A nanobody against a MarR family regulator

The starting design was a nanobody (VHH) of 112 residues, modelled with its CDR loops and one face of its framework against a largely helical surface. That surface belonged to the target, a DNA-binding MarR family transcriptional regulator from Pseudorhizobium flavum. All structures and binding effects here were computed, and only experiments could confirm them.

Target sequence: MPDDVRISGPVMLVLSALGATRNGICGNEILLTTGLDSGSLDPVLTQLERDGWVESDWEDIDPSELERPKRRLYALSDLGRSKTEQLLANLFQFAG

Starting design: EVQLVESGGGLVQAGGSLRLSCVASGISSSLLIVAWYRQPPGNERDWVATIANGRTNYADSVKGRFTVSRDNAKNTLYLQMNSLEPEDTATYYCWDIIIMIWGQGTLVTVSS

Modelled complex:
Amino acid sequence: MPDDVRISGPVMLVLSALGATRNGICGNEILLTTGLDSGSLDPVLTQLERDGWVESDWEDIDPSELERPKRRLYALSDLGRSKTEQLLANLFQFAG
Amino acid sequence: EVQLVESGGGLVQAGGSLRLSCVASGISSSLLIVAWYRQPPGNERDWVATIANGRTNYADSVKGRFTVSRDNAKNTLYLQMNSLEPEDTATYYCWDIIIMIWGQGTLVTVSS
């Protein structure tokens, strides 16, 4: 198998925030949702995107209504969502 | 097993208030980082508010109207919703971010 994603506290928090919705969410919302500091987020997103677990694209909003810069929106890929479900199943198989 | 149960939803007129509760139960459950999400009819879940380590964060659409708080002795998270608007109509869920579990949801309907 190609590279293993290292699973750390910050990685799990980011996966949790992205897994909570199928909507794309911006980096600031990830920080606010998880309580992560900003220095922890960028390395996590970079690695997850490189490994194909996270996808990103710019907001698709009406320019006539845009009063701010477009934001980068992040979401779990199908691979990332499947891998997150596998991680949760392995971690919590004893809990119930 | 760990479970989250939301309650307190109902029908309320615009301008009204409701308080939602989210009770955690199960082995050594702890509400360290918990969020409220809402799912309007026909839409995806949207983030509403988070409480993490005594800090609170809110979506712009609810700032000043909603307040999240926690009662550690009861393993209960609260969402106080004031000045409700029809756009707040949704099923509200609590989400334990660390263990990634949802509650069943509680429906809030705000009539004009």
């Amino acid at each position: 198998m190609p590279d293993d994603v290292r699973i750390s506290g910050p990685v799990m928090l980011v996966l949790s925030a992205l897994g909570a919705t199928r909507n794309g969410i911006c980096g600031n919302e990830i920080l606010l949702t998880t309580g992560l500091d900003s220095g922890s987020l960028d390395p996590v997103l970079t690695q997850l995107e490189r490994d194909g677990w996270v996808e990103s694209d710019w907001e698709d909003i009406d320019p006539s209504e845009l009063e701010r810069p477009k934001r980068r929106l992040y979401a779990l890929s199908d691979l990332g969502r499947s891998k997150t479900e596998q991680l949760l199943a392995n971690l919590f198989q004893f809990a119930g | 097993e760990v479970q989250l149960v939301e309650s307190g939803g109902g029908l309320v007129q615009a301008g009204g208030s409701l308080r939602l509760s989210c009770v955690a139960s199960g082995i050594s459950s702890s509400l360290l980082i918990v969020a409220w999400y809402r799912q309007p009819p026909g839409n995806e879940r949207d983030w509403v508010a988070t409480i993490a380590n005594g800090r609170t964060n809110y979506a712009d659409s609810v700032k000043g109207r909603f307040t999240v708080s926690r009662d550690n002795a009861k393993n209960t998270l609260y969402l106080q919703m004031n000045s409700l608007e029809p756009e707040d109509t949704a099923t509200y869920y609590c989400w334990d971010i660390i263990i990634m579990i949802w509650g069943q949801g509680t429906l809030v309907t705000v009539s004009s």

Numbering runs sequentially along each chain, not by an antibody scheme. In the binder's CDR3, Met100 lay against five residues of the target's helices, while Trp95 and the backbone of Ile97 hydrogen bonded to target Ser16. In CDR2, Thr50 and Asn57 bonded to the backbone of target Thr33 and Leu32, respectively. The framework set Tyr37 and Trp102 against target Ala20, and Trp47 against target Glu29, Leu32 and Thr33. Every substitution was made in the binder, each variant being built on and compared with the incumbent, the best design so far.

The first variant combined Asn57→Gly, Ile97→Ala, Ile98→Val and Met100→Arg. On the target, Asn57 had held Leu32, Ile97 had touched Ser16 and Thr33, Ile98 had grazed Leu13, and Met100 had met Met12, Leu15, Ser16, Thr84 and Leu88. With all four present, the binder's hold was predicted to loosen greatly, and no reliable pose emerged. Placing a charge in a mostly nonpolar site was a plausible cause, though no single substitution could be blamed.

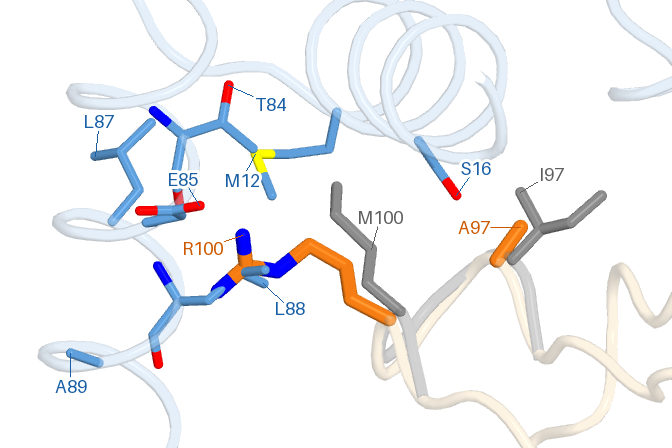
Met100→Arg and Ile97→Ala laid onto the earlier pose, with old side chains gray, new ones orange, and target residues, including Met12, Ser16 and Leu88, blue. These views use one predicted model apiece and draw its polar contacts as dashes; a bond that most other predictions lack is treated as absent in the text.

Tyr58→Phe removed a hydroxyl from a CDR2 residue that had no lasting contact with the target. Under this substitution, computed affinity hardly moved, and the starting design stayed. Phenylalanine also made no regular contact, so the hydroxyl probably mattered little.

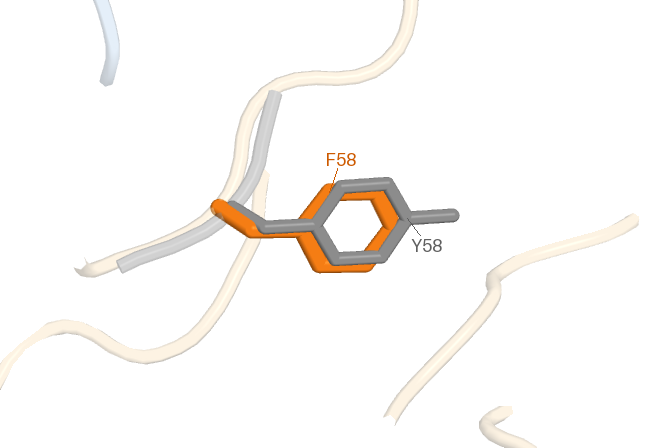
Tyr58→Phe, with no target residue near enough to draw.

Ile33→His replaced a CDR1 side chain that rested on target Leu13. It made predicted binding stronger and gave a new incumbent. Histidine had no consistent partner, but binder Thr50 now touched target Thr34, and binder Asn53 bonded to the Thr34 backbone and met target Gly35. Framework residues Glu44 and Arg45 let go of the target's Thr21 to Asn23 loop. The benefit may have come from a shift in seating toward CDR2.

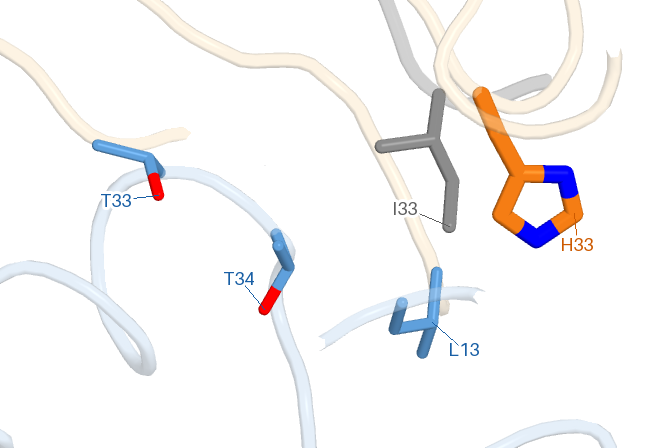
Ile33→His beside target Leu13, Thr33 and Thr34.

Tyr58→Phe was tried again with His33 in place, the tyrosine still lacking a steady partner. When it was applied, modelled binding stayed flat. The new ring did not engage the target either, and tyrosine was kept.

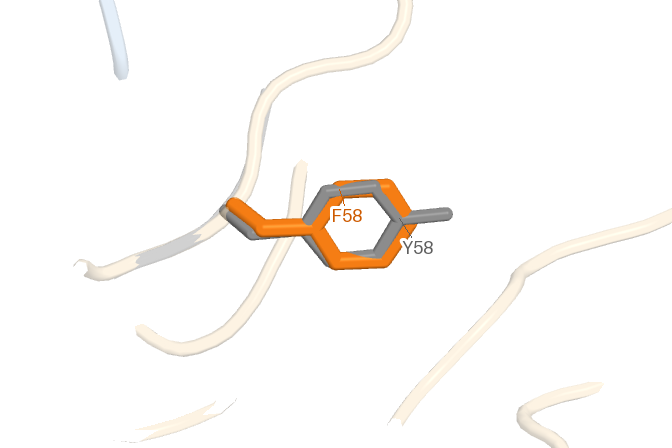
Tyr58→Phe, again with no target residue within drawing range.

Ile99→Thr put a smaller, more polar residue where CDR3 leaned on target Phe92. With threonine present, the hold was expected to loosen, and the incumbent stood. Threonine only brushed target Leu88, and neighbouring Met100 lost target Met12. Binder His33, Ile97 and Ile98 gained contact with target Leu13, apparently too little to make up for the lost packing.

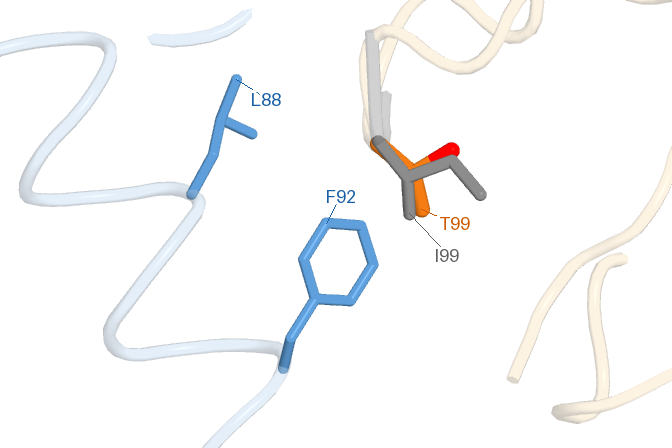
Ile99→Thr with target Leu88 and Phe92.

Thr50→Ser removed a methyl group from a CDR2 residue that bonded to the backbone of target Thr33 and touched Thr33 and Thr34. Under it, predicted affinity was about level, and threonine stayed. Serine gave up the packing but bonded to the backbones of target Leu32 and Thr33. Framework contacts grew, while binder Asn53 lost its bond and binder Arg55 lost a salt bridge to target Asp37. Gains and losses seemed to cancel.

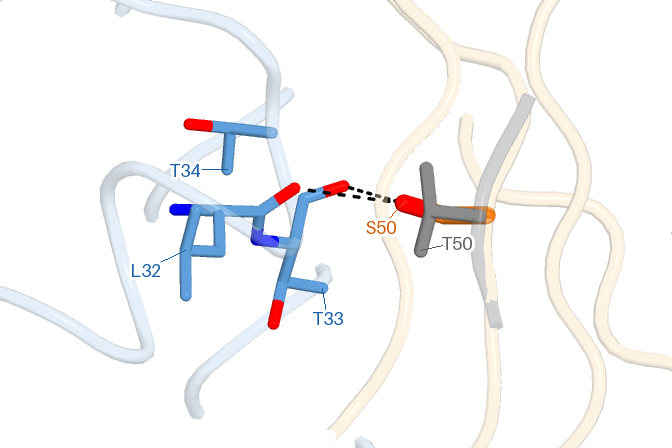
Thr50→Ser with target Leu32, Thr33 and Thr34.

Asn57→Val replaced the CDR2 amide that lay against target Leu32 and bonded to its backbone. It made computed binding far weaker and was dropped. The binder could not be placed with confidence. Valine's side chain cannot form hydrogen bonds, which suggested that this polar link was important.

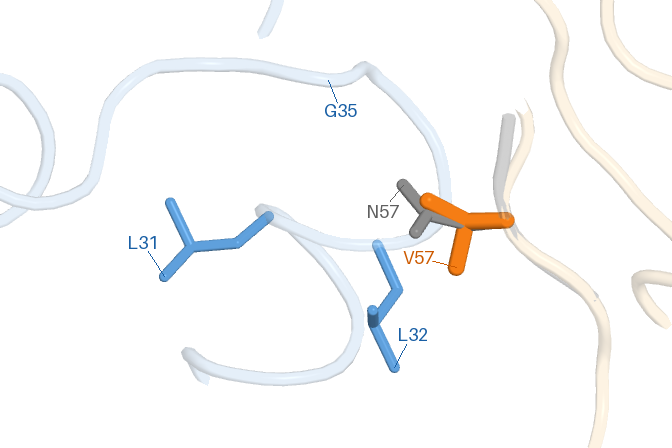
Asn57→Val laid onto the earlier pose, near target Leu31, Leu32 and Gly35.

Ile97→Leu altered a CDR3 residue whose only steady contact in the incumbent was its backbone bond to target Ser16. When it was applied, predicted binding went up, and the variant became the incumbent. Leucine kept the bond and settled against target Leu13 and Ser16, and binder His33 also reached Leu13. Binder Thr50 lost target Thr34, and the Arg55 salt bridge disappeared. Leucine branches one carbon farther from the backbone than isoleucine, which probably suited this helix surface better.

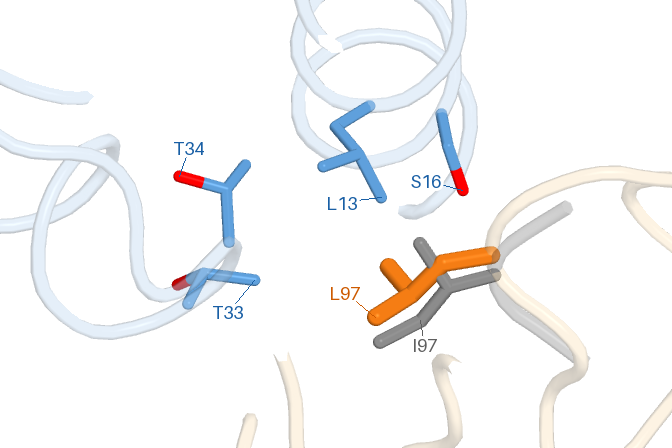
Ile97→Leu among target Leu13, Ser16, Thr33 and Thr34.

Leu97→Arg brought a long, charged side chain to that contact with target Leu13 and Ser16. With arginine present, the modelled hold loosened sharply, so leucine stayed. No dependable pose was found, perhaps because a site that suited leucine could not compensate for burying a charge.

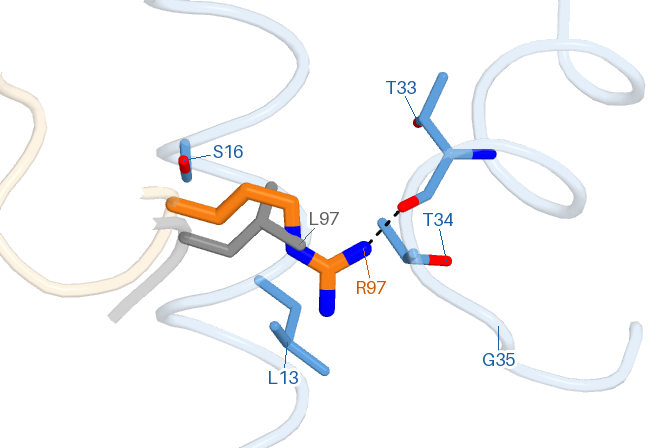
Leu97→Arg with target Leu13, Ser16 and Thr33 to Gly35.

Ile99→Ser shortened the side chain resting on target Phe92. Under it, expected affinity barely changed, and isoleucine was retained. Serine still touched Phe92, which threonine had failed to do in an earlier incumbent. Keeping that contact may have mattered more than side chain polarity.

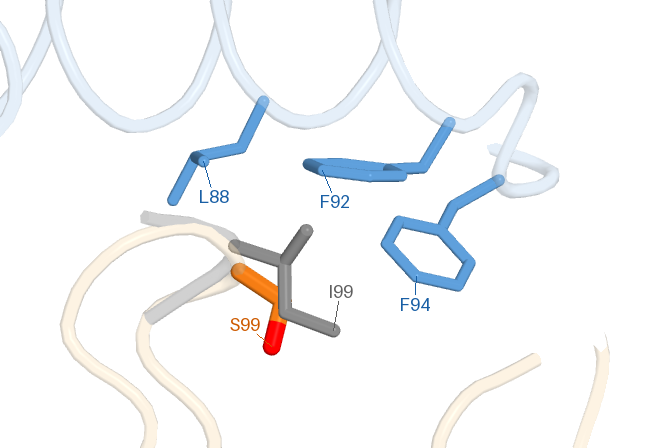
Ile99→Ser near target Leu88, Phe92 and Phe94.

Arg55→Lys, Asp96→Glu, Leu97→Lys and Ile101→Phe came together. Arg55 had touched target Gly35 and bonded to its backbone, Asp96 had skimmed target Ser16, Leu97 had covered target Leu13 and Ser16, and Ile101 had no regular partner. The set made predicted binding much weaker and was discarded, with no trustworthy pose. Lysine at 97 was a natural suspect after the arginine result, but it was not tested alone.

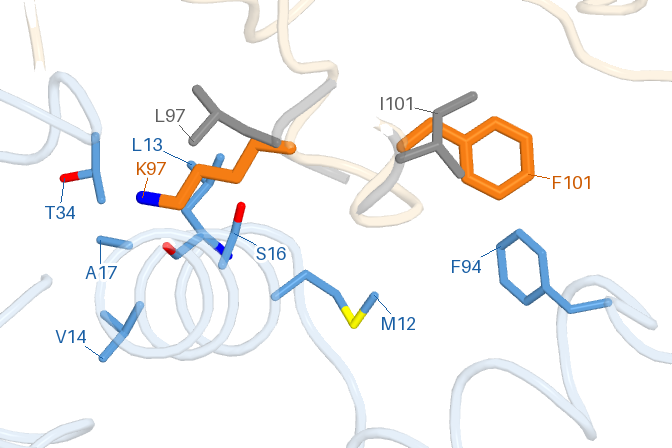
Leu97→Lys and Ile101→Phe laid onto the earlier pose, with target residues including Leu13, Ser16 and Phe94.

Leu97→Trp offered target Leu13 and Ser16 a large aromatic ring in place of leucine. When it was applied, computed binding went down steeply, and the incumbent remained. The pose was uncertain. Since tryptophan is uncharged, bulk or shape was the likely difficulty.

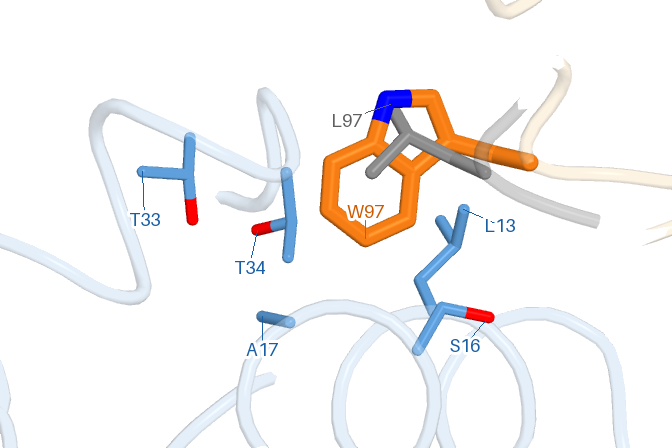
Leu97→Trp with target residues including Leu13, Ser16 and Ala17.

Asn57→Tyr and Leu97→Ala changed both the CDR2 link to target Leu32 and the CDR3 contact with target Leu13 and Ser16. With the pair present, the hold was predicted to loosen severely, and neither was kept. No convincing pose resulted. Losing the amide, losing leucine's packing, or both could have been responsible.

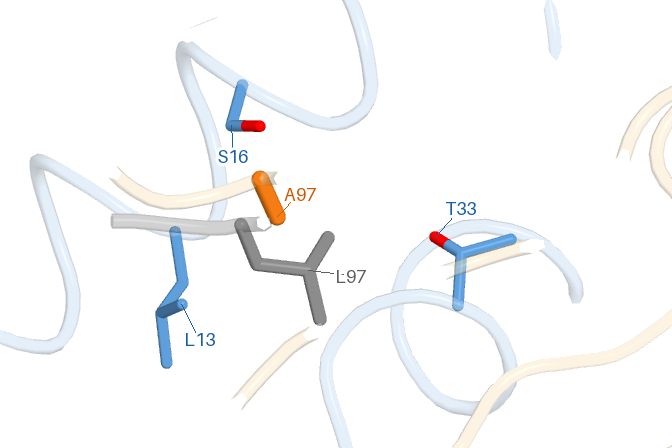
Leu97→Ala beside target Leu13, Ser16 and Thr33.

His33→Trp enlarged the CDR1 ring lying on target Leu13. Under it, modelled affinity stayed about the same, and histidine was retained. Tryptophan also touched Leu13. Binder Glu44 and Arg45 regained the target's Thr21 to Asn23 loop, while binder Asn53 and Arg55 lost their bonds to target Thr34 and Gly35. One edge of the interface appeared to have been traded for another.

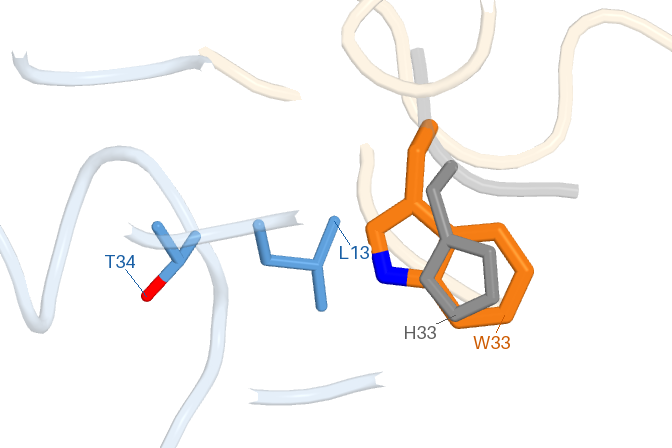
His33→Trp with target Leu13 and Thr34.

Asn57→Trp put an indole where the amide had bonded to target Leu32. It made expected binding far weaker and was set aside. Tryptophan lay on target Gly35 instead, and binder Asn53 and Arg55 lost their backbone partners, although Leu97 gained target Thr33 and Thr34. The ring probably both removed an anchor and crowded its CDR2 neighbours.

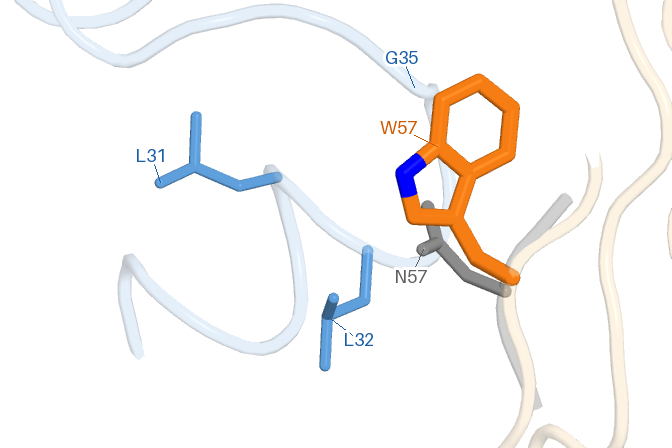
Asn57→Trp near target Leu31, Leu32 and Gly35.

Ala52→Ser and Asn57→Lys were paired in CDR2, where alanine had lightly touched target Thr34 and Gly35 and asparagine had held target Leu32. When they were applied, predicted binding fell a long way, and the incumbent stood. Serine bonded to the Thr34 backbone, while lysine touched Leu32 without bonding to it, and binder Asn53 and Arg55 lost contacts. The missing Leu32 bond fitted the earlier results at 57, though the pair did not isolate it.

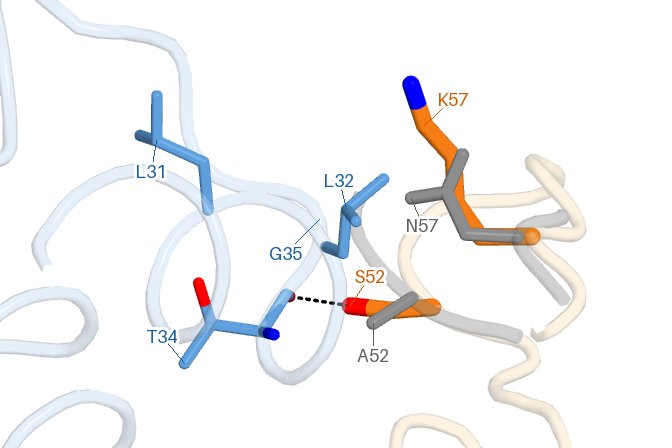
Asn57→Lys and Ala52→Ser with target Leu31, Leu32, Thr34 and Gly35.

Arg55→Asp reversed the charge of the CDR2 residue bonded to the backbone of target Gly35. With aspartate present, the computed hold was essentially unchanged, and arginine stayed. Aspartate found no steady partner and binder Asn53 disengaged, but Glu44 and Arg45 returned to the target's Thr21 to Asn23 loop. The framework again seemed to compensate.

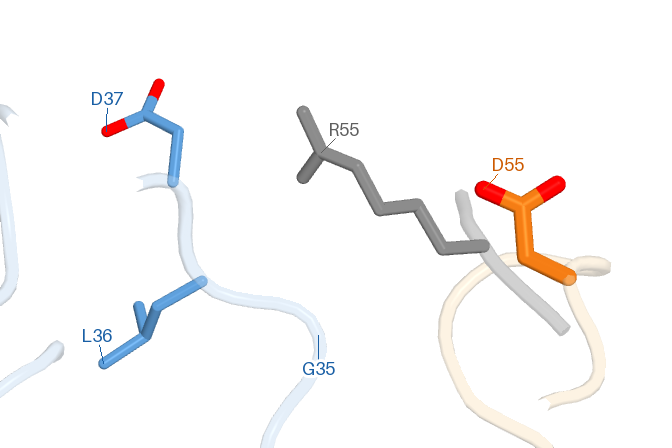
Arg55→Asp beside target Gly35, Leu36 and Asp37.

Ala52→Ser was next combined with Ile99→Phe. Alanine had just reached target Thr34 and Gly35, and isoleucine had rested on target Phe92. Under the pair, predicted affinity moved upward, and both were carried forward. Serine bonded to the Thr34 backbone, phenylalanine lay against Phe92, and binder Glu44 touched target Asn23. The added bond, the meeting of aromatic rings, or both may have helped.

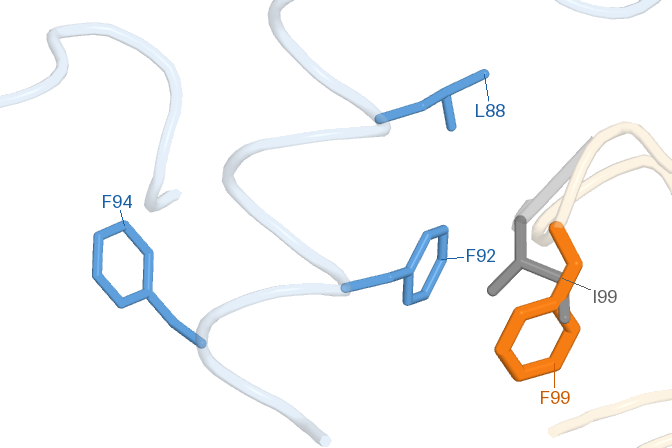
Ile99→Phe with target Leu88, Phe92 and Phe94.

Val34→Met, Thr50→Ser, Trp95→Lys and Phe99→Leu were made together. Val34 in CDR1 had no regular target contact, Thr50 had held target Thr33, Trp95 had bonded to target Ser16 and covered Ser16 and Ala20, and Phe99 had met target Phe92. The set made modelled binding stronger and became the incumbent. Met34 remained without a partner, and Ser50 and Leu99 preserved their predecessors' contacts. Lys95 bonded to both the side chain and backbone of Ser16, and binder Ile98 settled on target Leu13. Lysine's flexible reach to those oxygens was a possible explanation, but the credit could not be divided.

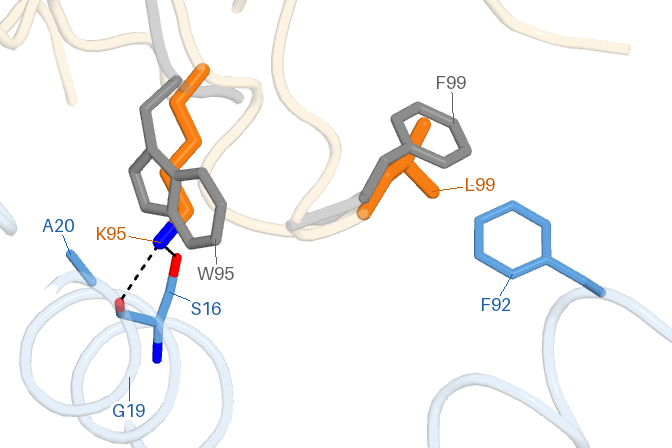
Trp95→Lys and Phe99→Leu with target Ser16, Gly19, Ala20 and Phe92.

This variant was the best overall, with a confidently modelled interface and predicted binding far better than at the start. It carried Ile33→His, Val34→Met, Thr50→Ser, Ala52→Ser, Trp95→Lys, Ile97→Leu and Ile99→Leu.

Final design: EVQLVESGGGLVQAGGSLRLSCVASGISSSLLHMAWYRQPPGNERDWVASISNGRTNYADSVKGRFTVSRDNAKNTLYLQMNSLEPEDTATYYCKDLILMIWGQGTLVTVSS

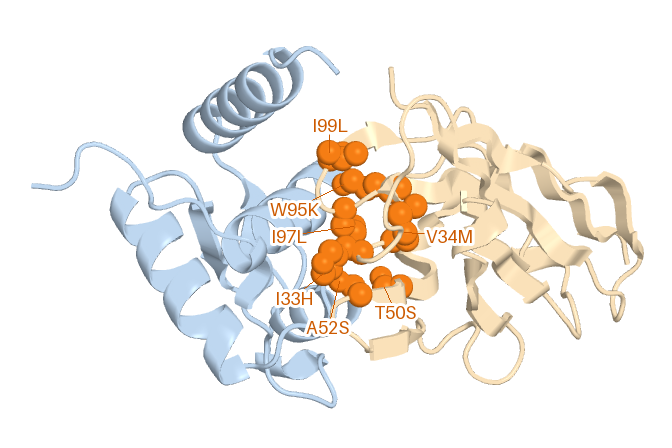
The whole final complex, with the target pale blue, the binder pale orange, and side chains that differ from the start as orange spheres.

Against this target's helices, the predictions favored a CDR3 with well-fitted nonpolar side chains. Leucine at binder position 97, against target Leu13 and Ser16, did better than isoleucine and far better than arginine or tryptophan. Met100 supplied the broadest packing, though it was never changed alone. Position 99 accepted several side chains that maintained contact with target Phe92, and both residues seen at 95 hydrogen bonded to target Ser16. Histidine at 33 was preferred to isoleucine, with tryptophan about equal, while the framework aromatics Tyr37, Trp47 and Trp102 flanked the site untested.

Along the target backbone from Leu32 to Gly35, the predictions favored compact hydrogen bonding residues in CDR2: above all asparagine at 57, with serine or threonine at 50 and possibly serine at 52. The substitutions tried alone at 55 and 58 mattered little. The choices to avoid were replacing Asn57, putting positive charge or a large ring at 97, using threonine at 99 and, less certainly, putting a charge in place of Met100.